Side-chain swaps in a nanobody against ribosomal protein uL23

This site asks a binder to cover a small greasy patch while getting along with the charged residues around it. Methionine, phenylalanine, proline and leucine offer surfaces that favor burial, whereas the nearby lysines and acidic side chains are costly to strip of water. The target is large ribosomal subunit protein uL23 from the Microgenomates group, and the binder is a 120-residue nanobody.

Target sequence: MKLIPIVTEKSLKDAKAGRYTFTVLPGFNKAEIRKAVEGMFKVHVTGIATMNYRGGTKRNFRGQIRSKAASKKAIVTLAKDEKIDLFEEKKK

Starting nanobody: QVQLQESGGGLVQPGGSLRLSCTASESFSGIIYIGWYRQISGKERELVARIRISTGSTDYSDSVKGRFTITRDNTKNTVYLQMNSLKRGDTAVYYCNALVYKDGAFSWIWGQGTQVTVSS

The two are predicted to dock like this:
């Protein structure tokens, strides 16, 4: 499983409050994402929310098919005093 | 991408020792943690030991503390697991594992696994 941290002004503020945001492949459910985050970072996940972003196909005026891949966003909440240091160290 | 090559498994008597090696195909740049998990037959993989590359700090499972030692050699891109005082309960497939941050993503990289068998 691959976890892509979403690093924005909002997500960095959320990280200070113990909420961490990732993009994941849409085939992973909440339980699988929880296990991956807990295993990768040795943390305890107390809450998880997912948002699905639809992929799609569009046919343009010339009949050409254009596609956008589906994606899923996960916001995980960690136990008190636990954190994922890599978010807070700001690797850029 | 980073690939892991393991060696050093085998058959050993109770009380004996083995040393496992795991070599990364690239420098440790981008590796967050590297270490070892094991899978005892009929059970899920469990952490054995790992090193955080940026700090050198180590984590051990309670079942191996005081018996196993993880070390690394940065010049060879290699980590070692020294396993002493082996018990029959240590029989498992041992997997080298790395947590990598590359191209904006965290991912686990796994070795092929090496069998360790402790029997008299």
């Amino acid at each position: 499983m691959k976890l892509i941290p979403i690093v924005t002004e909002k997500s960095l503020k959320d990280a200070k409050a113990g909420r961490y945001t990732f993009t994941v492949l849409p085939g992973f459910n909440k339980a699988e994402i929880r296990k991956a985050v807990e295993g990768m970072f040795k943390v305890h996940v107390t809450g998880i929310a997912t948002m699905n972003y639809r992929g799609g196909t569009k046919r343009n005026f010339r009949g050409q098919i254009r596609s956008k891949a589906a994606s899923k966003k996960a916001i995980v909440t960690l136990a008190k005093d636990e954190k994922i240091d890599l978010f807070e160290e700001k690797k850029k | 991408q980073v690939q892991l090559q393991e060696s050093g498994g085998g058959l050993v008597q109770p009380g004996g020792s083995l040393r496992l090696s795991c070599t990364a195909s690239e420098s440790f740049s981008g590796i967050i943690y590297i270490g070892w998990y094991r899978q005892i037959s009929g059970k899920e993989r469990e952490l054995v030991a790992r090193i955080r590359i940026s700090t050198g700090s180590t984590d051990y499972s309670d079942s191996v503390k005081g018996r196993f030692t993880i070390t690394r050699d940065n010049t060879k891109n290699t980590v070692y697991l020294q396993m002493n005082s082996l018990k029959r309960g240590d029989t498992a497939v041992y997997y080298c594992n790395a947590l990598v941050y590359k191209d904006g993503a965290f991912s686990w990289i796994w070795g092929q696994g090496t069998q360790v068998t402790v029997s008299s």

Every structure and outcome here is computed from a structural model, so the effects are plausible predictions that no experiment has checked. Residues are numbered sequentially along each chain, without an antibody numbering scheme.

At the start, the binder's CDR3 loop supplies most of the contacts. Its F106 forms a backbone hydrogen bond with target strand residue L3 and rests against P5, F22, F41 and L86. Binder L99 and W108 cover the helical stretch from G39 to F41, Y101 touches P5, and A105 meets K2 and I4. From CDR1, I32 reaches target L86, while in CDR2, R50 lies against K42 and R52 forms a salt bridge with D85. Each mutant is compared with the reference, meaning the best design so far, and all swaps are in the binder.

1. V100I, in CDR3, scores about level with the reference. Neither valine nor the slightly longer isoleucine keeps a steady contact with the target, so the extra carbon seems to have nothing to cover. Valine stays.

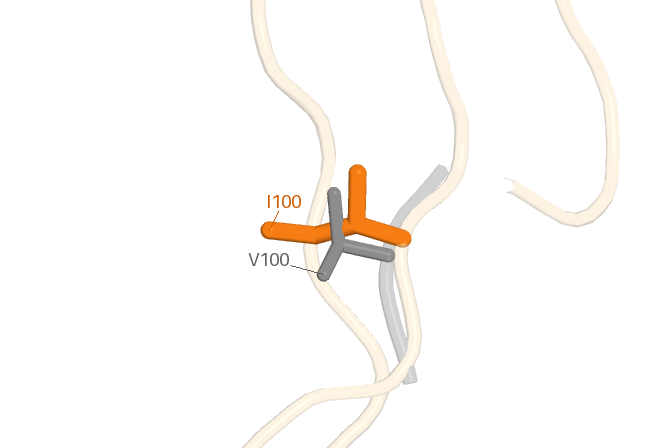
V100I is shown with the old side chain in gray and the new one in orange; target residues, blue in these close-ups, are too distant to appear here. Throughout, dashed lines are the polar contacts of just the one model drawn; some don't hold up in repeat predictions, and the text doesn't count them.

2. F106Q is predicted to diminish binding. The phenylalanine ring sits among target P5, F22, F41 and L86, and with glutamine the model cannot place the nanobody reliably. Glutamine could in principle keep the backbone bond to L3, so the likely problem is exchanging a broad nonpolar ring for a flexible, polar side chain. F106 is retained.

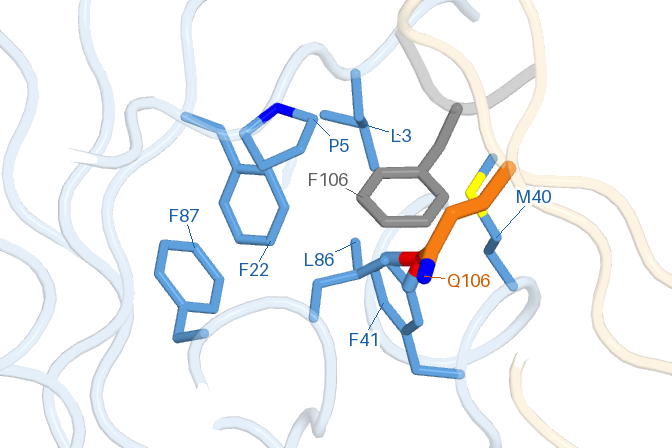
F106Q is shown with target L3, P5, F22, M40, F41, L86 and F87.

3. I32D, in CDR1, scores below the reference. Isoleucine makes a hydrophobic contact with target L86, while the aspartate mutant has no dependable binding geometry. A carboxylate is probably a poor neighbor for leucine, and the swap is dropped.

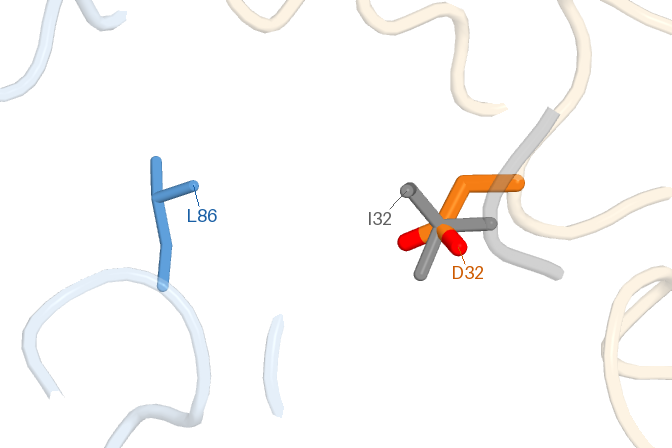
I32D is shown beside target L86.

4. Y101V is predicted to destabilize the complex. The binder's tyrosine lies against target P5, a common pairing of an aromatic ring with proline. The valine mutant's placement is uncertain, but a short, branched side chain plausibly cannot supply the same reach or flat surface. It is not kept.

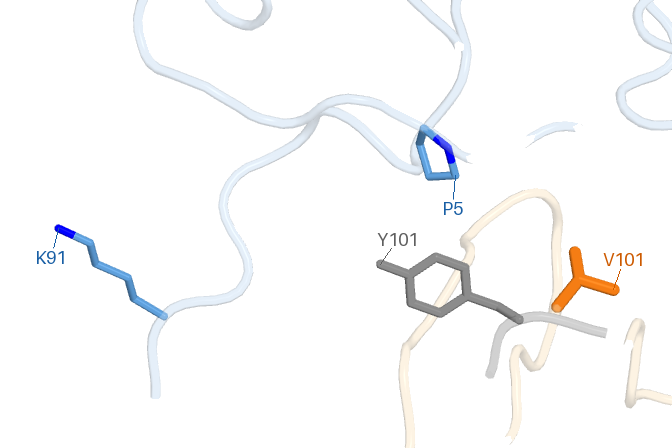
Y101V is shown with target P5 and K91.

5. Y101F is predicted to boost binding greatly. Phenylalanine keeps the contact with target P5 and adds one with K90. Set beside the valine result, this suggests that the ring is the useful part and that the hydroxyl is a burden, perhaps because it is hard to keep hydrated here. This mutant becomes the reference.

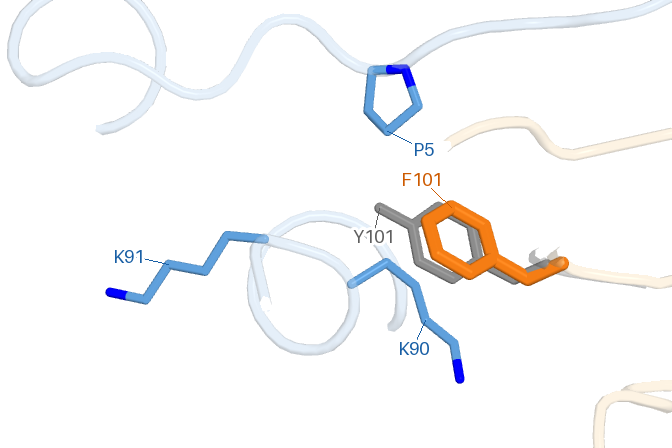
Y101F is shown with target P5, K90 and K91.

6. G104F, in CDR3, scores far below the reference. Glycine only grazes target L3, I4 and P5, and the phenylalanine mutant settles into no reliable arrangement. A rigid ring may be hard to accommodate in this part of the loop, though the contacts do not establish the cause. Glycine stays.

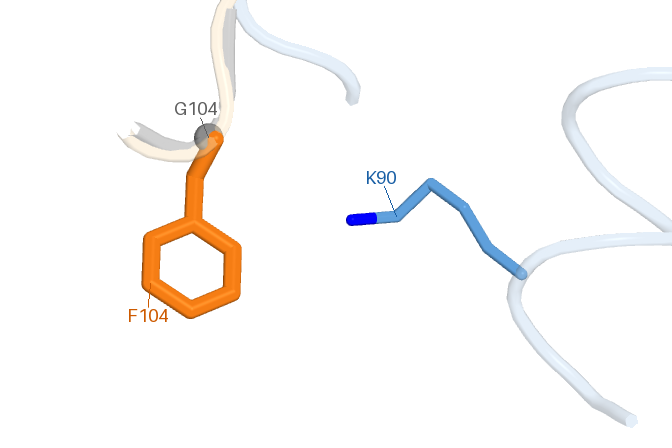
G104F is shown near target K90.

7. I32T is predicted to diminish binding sharply. Threonine is branched like isoleucine but smaller and more polar, and the model again fails to dock the binder with confidence. Both polar replacements fare poorly where isoleucine meets target L86, which suggests that nonpolar bulk matters here more than simply avoiding a charge. I32 remains.

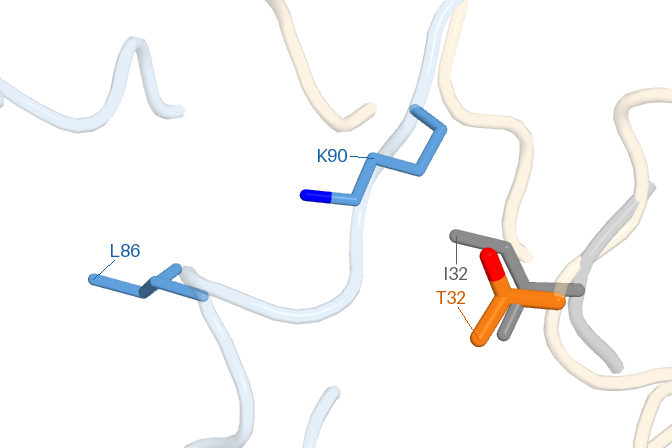
I32T is shown with target L86 and K90.

8. W108M, in CDR3, is predicted to stabilize the complex. Tryptophan covers target G39 and M40, whereas methionine touches only M40, and binder F106 also loses its contact with target F22. The lost contacts do not explain the gain, although a flexible side chain may fit against the helix more comfortably than a bulky indole. M108 joins the reference.

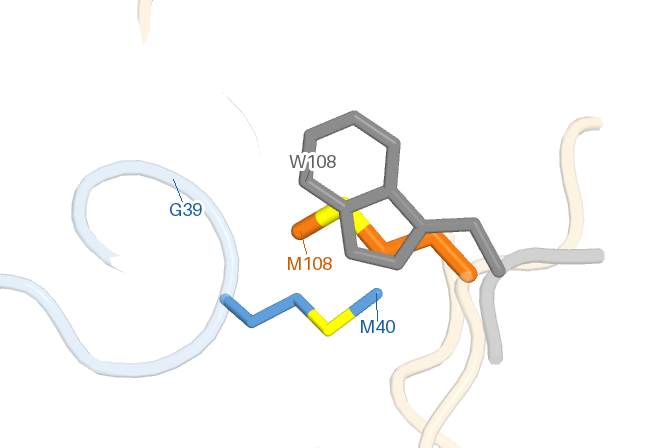
W108M is shown with target G39 and M40.

9. Y33D, D59T and L99R together score far below the reference. Binder positions 33 and 59 lose their faint contacts with target L86 and K42, respectively, while R99 still lies against M40. Binder F106 gains M40 but loses K90, and I32 comes away from L86. Placing new charges by a hydrophobic patch may be costly, but no single swap can be blamed. All three are discarded.

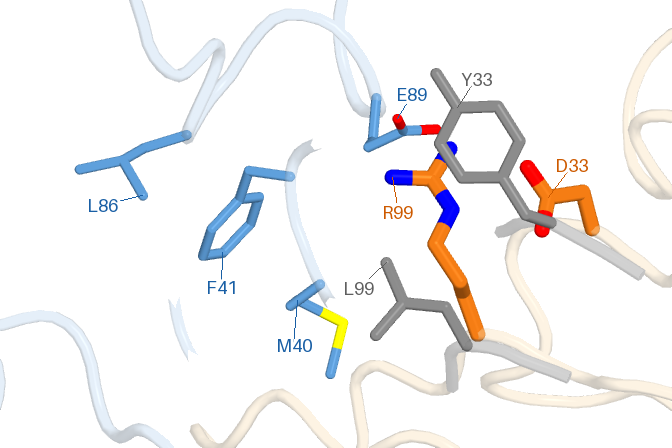
L99R and Y33D are shown with target M40, F41, L86 and E89.

10. L99V with F106M is predicted to destabilize the complex severely. In the reference, L99 meets target M40, and F106 bonds to the L3 backbone while touching P5, F41, L86 and K90. The mutant cannot be positioned with any certainty. Both new residues are hydrophobic, so greasiness alone seems insufficient. Losing the ring would fit the F106Q result, but this pair does not isolate that effect, and neither swap is kept.

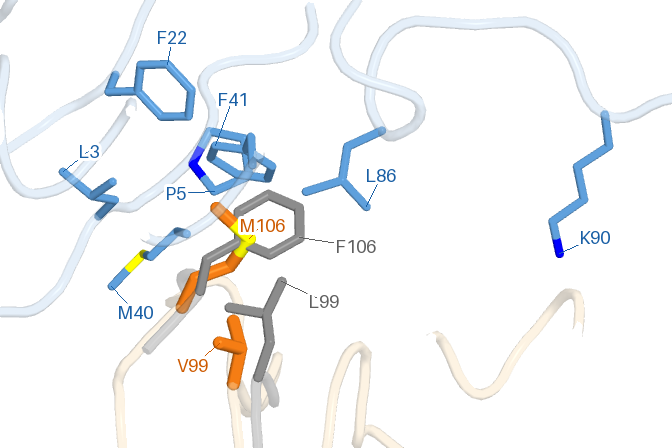
F106M and L99V are shown with target L3, P5, F22, M40, F41, L86 and K90.

11. R50Y with S107Y is predicted to boost binding. Each tyrosine keeps its predecessor's partner: target K42 for Y50 in CDR2, and K2 for Y107 in CDR3. Aromatic rings can lie along a lysine's carbon chain, and removing R50 takes a positive charge away from K42.

The interface also shifts. Binder Y33 now touches target M40 and hydrogen-bonds to the backbone of G39 and M40, while the binder's I32 loses L86, F101 loses K90, and R52 loses a salt bridge it had been making with E89. The credit cannot be divided between the swaps, and both enter the reference.

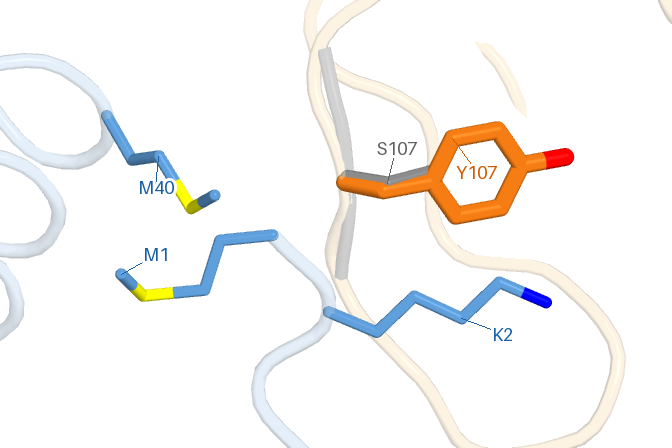
S107Y is shown with target M1, K2 and M40.

12. S54R with L99V leaves predicted binding essentially unchanged. In CDR2, arginine brushes target D85, E88 and E89, where serine had no steady partner. Valine keeps M40 but loses F41. Binder M108 gains G39, while Y33 gives up its backbone bonds and its packing on M40. Valine's apparent tolerance here points toward F106M as the trouble in mutant 10, though the backgrounds differ. The reference stands.

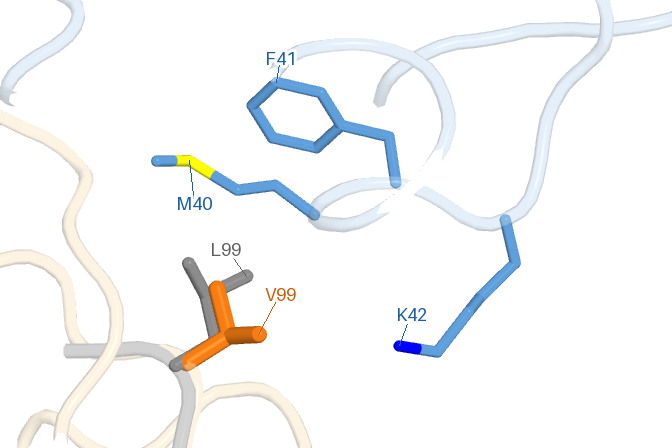
L99V is shown with target M40, F41 and K42.

13. S54R alone scores about the same as the reference. The arginine now rests against target K91, where any benefit from packing may be offset by the meeting of positive charges. The swap is not adopted on its own.

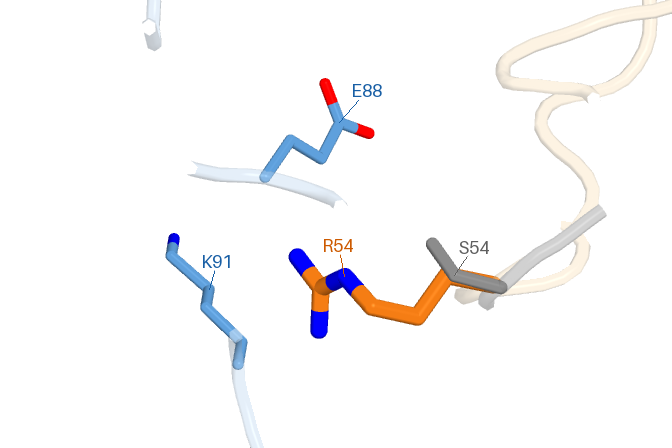
S54R is shown with target E88 and K91.

14. G30H, S54R and K102E together are predicted to stabilize the complex. R54 now hydrogen-bonds to the backbone of target E89 and lies along K90 and K91, despite sitting close to K91's like charge. Neither position 30 in CDR1 nor 102 in CDR3 steadily touches the target, before or after. Since S54R alone was neutral, the gain appears to need at least one of its companions. They might alter loop shape, or K102E might ease repulsion from this lysine-rich site. All three are carried forward.

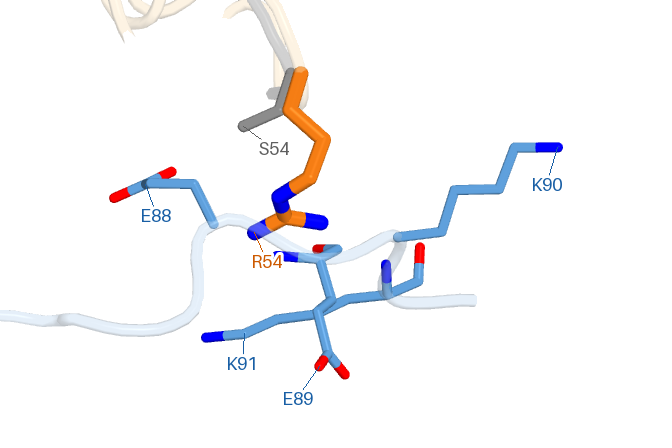
S54R is shown with target E88, E89, K90 and K91.

15. G104L makes no clear difference to predicted binding. Leucine skims target L3, I4 and P5 just as glycine does, while binder R54 moves away from K91, losing both packing and repulsion. Position 104 can therefore take a side chain in this background, and the poor G104F result may reflect the ring's shape or the earlier reference. Glycine is retained.

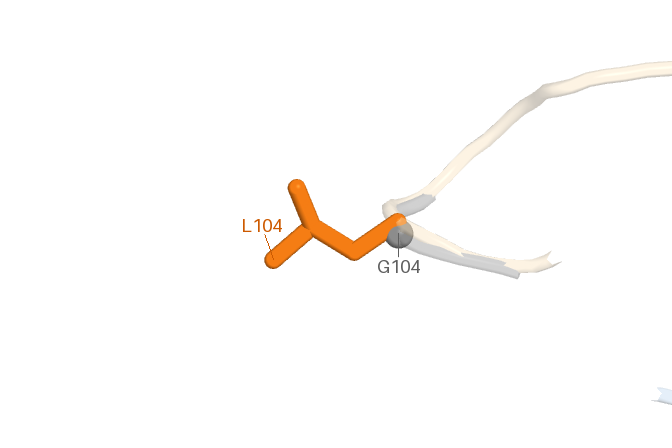
G104L is shown, with no target residue near enough to be drawn.

16. I32F, Y33F and Y107V together are predicted to diminish binding. Position 32 moves from target E88 to L86, and V107 still touches K2. F33 lies against M40, F41 and K42 but, lacking a hydroxyl, loses tyrosine's hydrogen bonds to K42 and the G39 and M40 backbone. Binder F106 gains F22 and L86, while R54 leaves K91.

The missing bonds are a plausible cost, although mutant 12 lost the backbone bonds without a clear penalty, and the other swaps may contribute. None is kept.

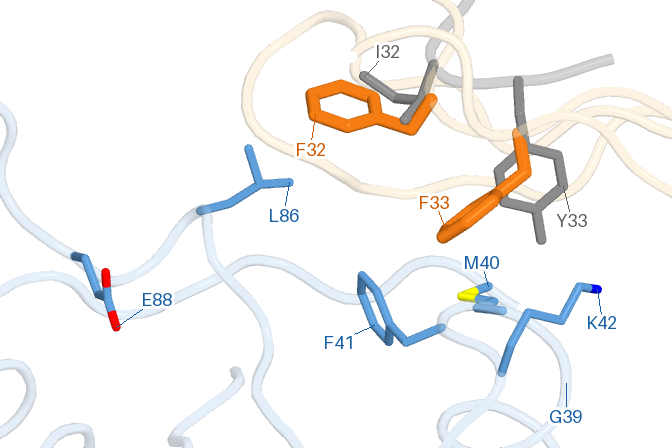
Y33F and I32F are shown with target G39, M40, F41, K42, L86 and E88.

17. R54W scores below the reference. Tryptophan makes no lasting target contact, giving up arginine's bond to the E89 backbone and its packing along K90 and K91. Neither relief of the charge repulsion nor a new contact between binder F106 and target L86 makes up the difference. This charged loop seems better served by a long, flexible hydrogen-bond donor than by a bulky ring, so R54 stays.

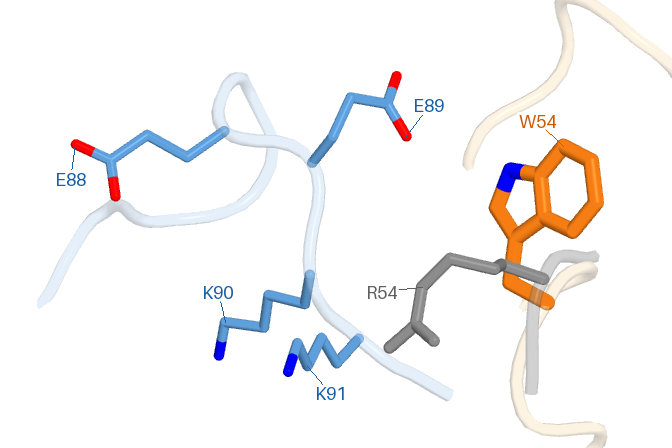
R54W is shown with target E88, E89, K90 and K91.

The best design overall is mutant 14, which carries G30H, R50Y, S54R, Y101F, K102E, S107Y and W108M. It scores far above the starting nanobody, and its interface is modelled with confidence.

Final nanobody: QVQLQESGGGLVQPGGSLRLSCTASESFSHIIYIGWYRQISGKERELVAYIRIRTGSTDYSDSVKGRFTITRDNTKNTVYLQMNSLKRGDTAVYYCNALVFEDGAFYMIWGQGTQVTVSS

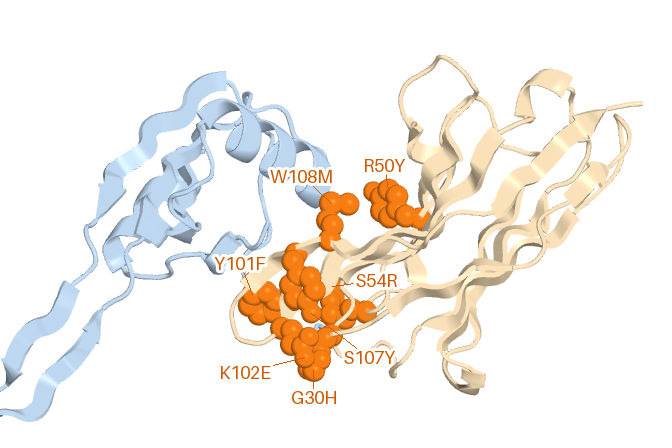
The final complex is shown with the target in pale blue, the binder in pale orange and the side chains that differ from the start as orange spheres.

For this target, the predictions favor an aromatic core in CDR3. Binder F106 covers target P5 and F41 while its backbone bonds to L3, and position 101 does best with phenylalanine against P5. Target M40 suits moderate nonpolar side chains, with leucine at binder position 99 and methionine preferred to tryptophan at 108.

Around that core, the favored design places tyrosines at 50 and 107 against target K42 and K2, a preference shown only for the pair. Binder Y33 hydrogen-bonds to K42 and the G39 and M40 backbone, and framework Y37 also bonds to K42. R54 reaches the E89 backbone, with a predicted benefit only in the company of H30 and E102.

The predictions argue against giving up the ring at 101 or 106, putting aspartate or threonine at 32, or placing phenylalanine at 104 or tryptophan at 54. They also suggest caution with new charges at 33 and 99, and show little reward for extra aliphatic bulk at 100 or 104.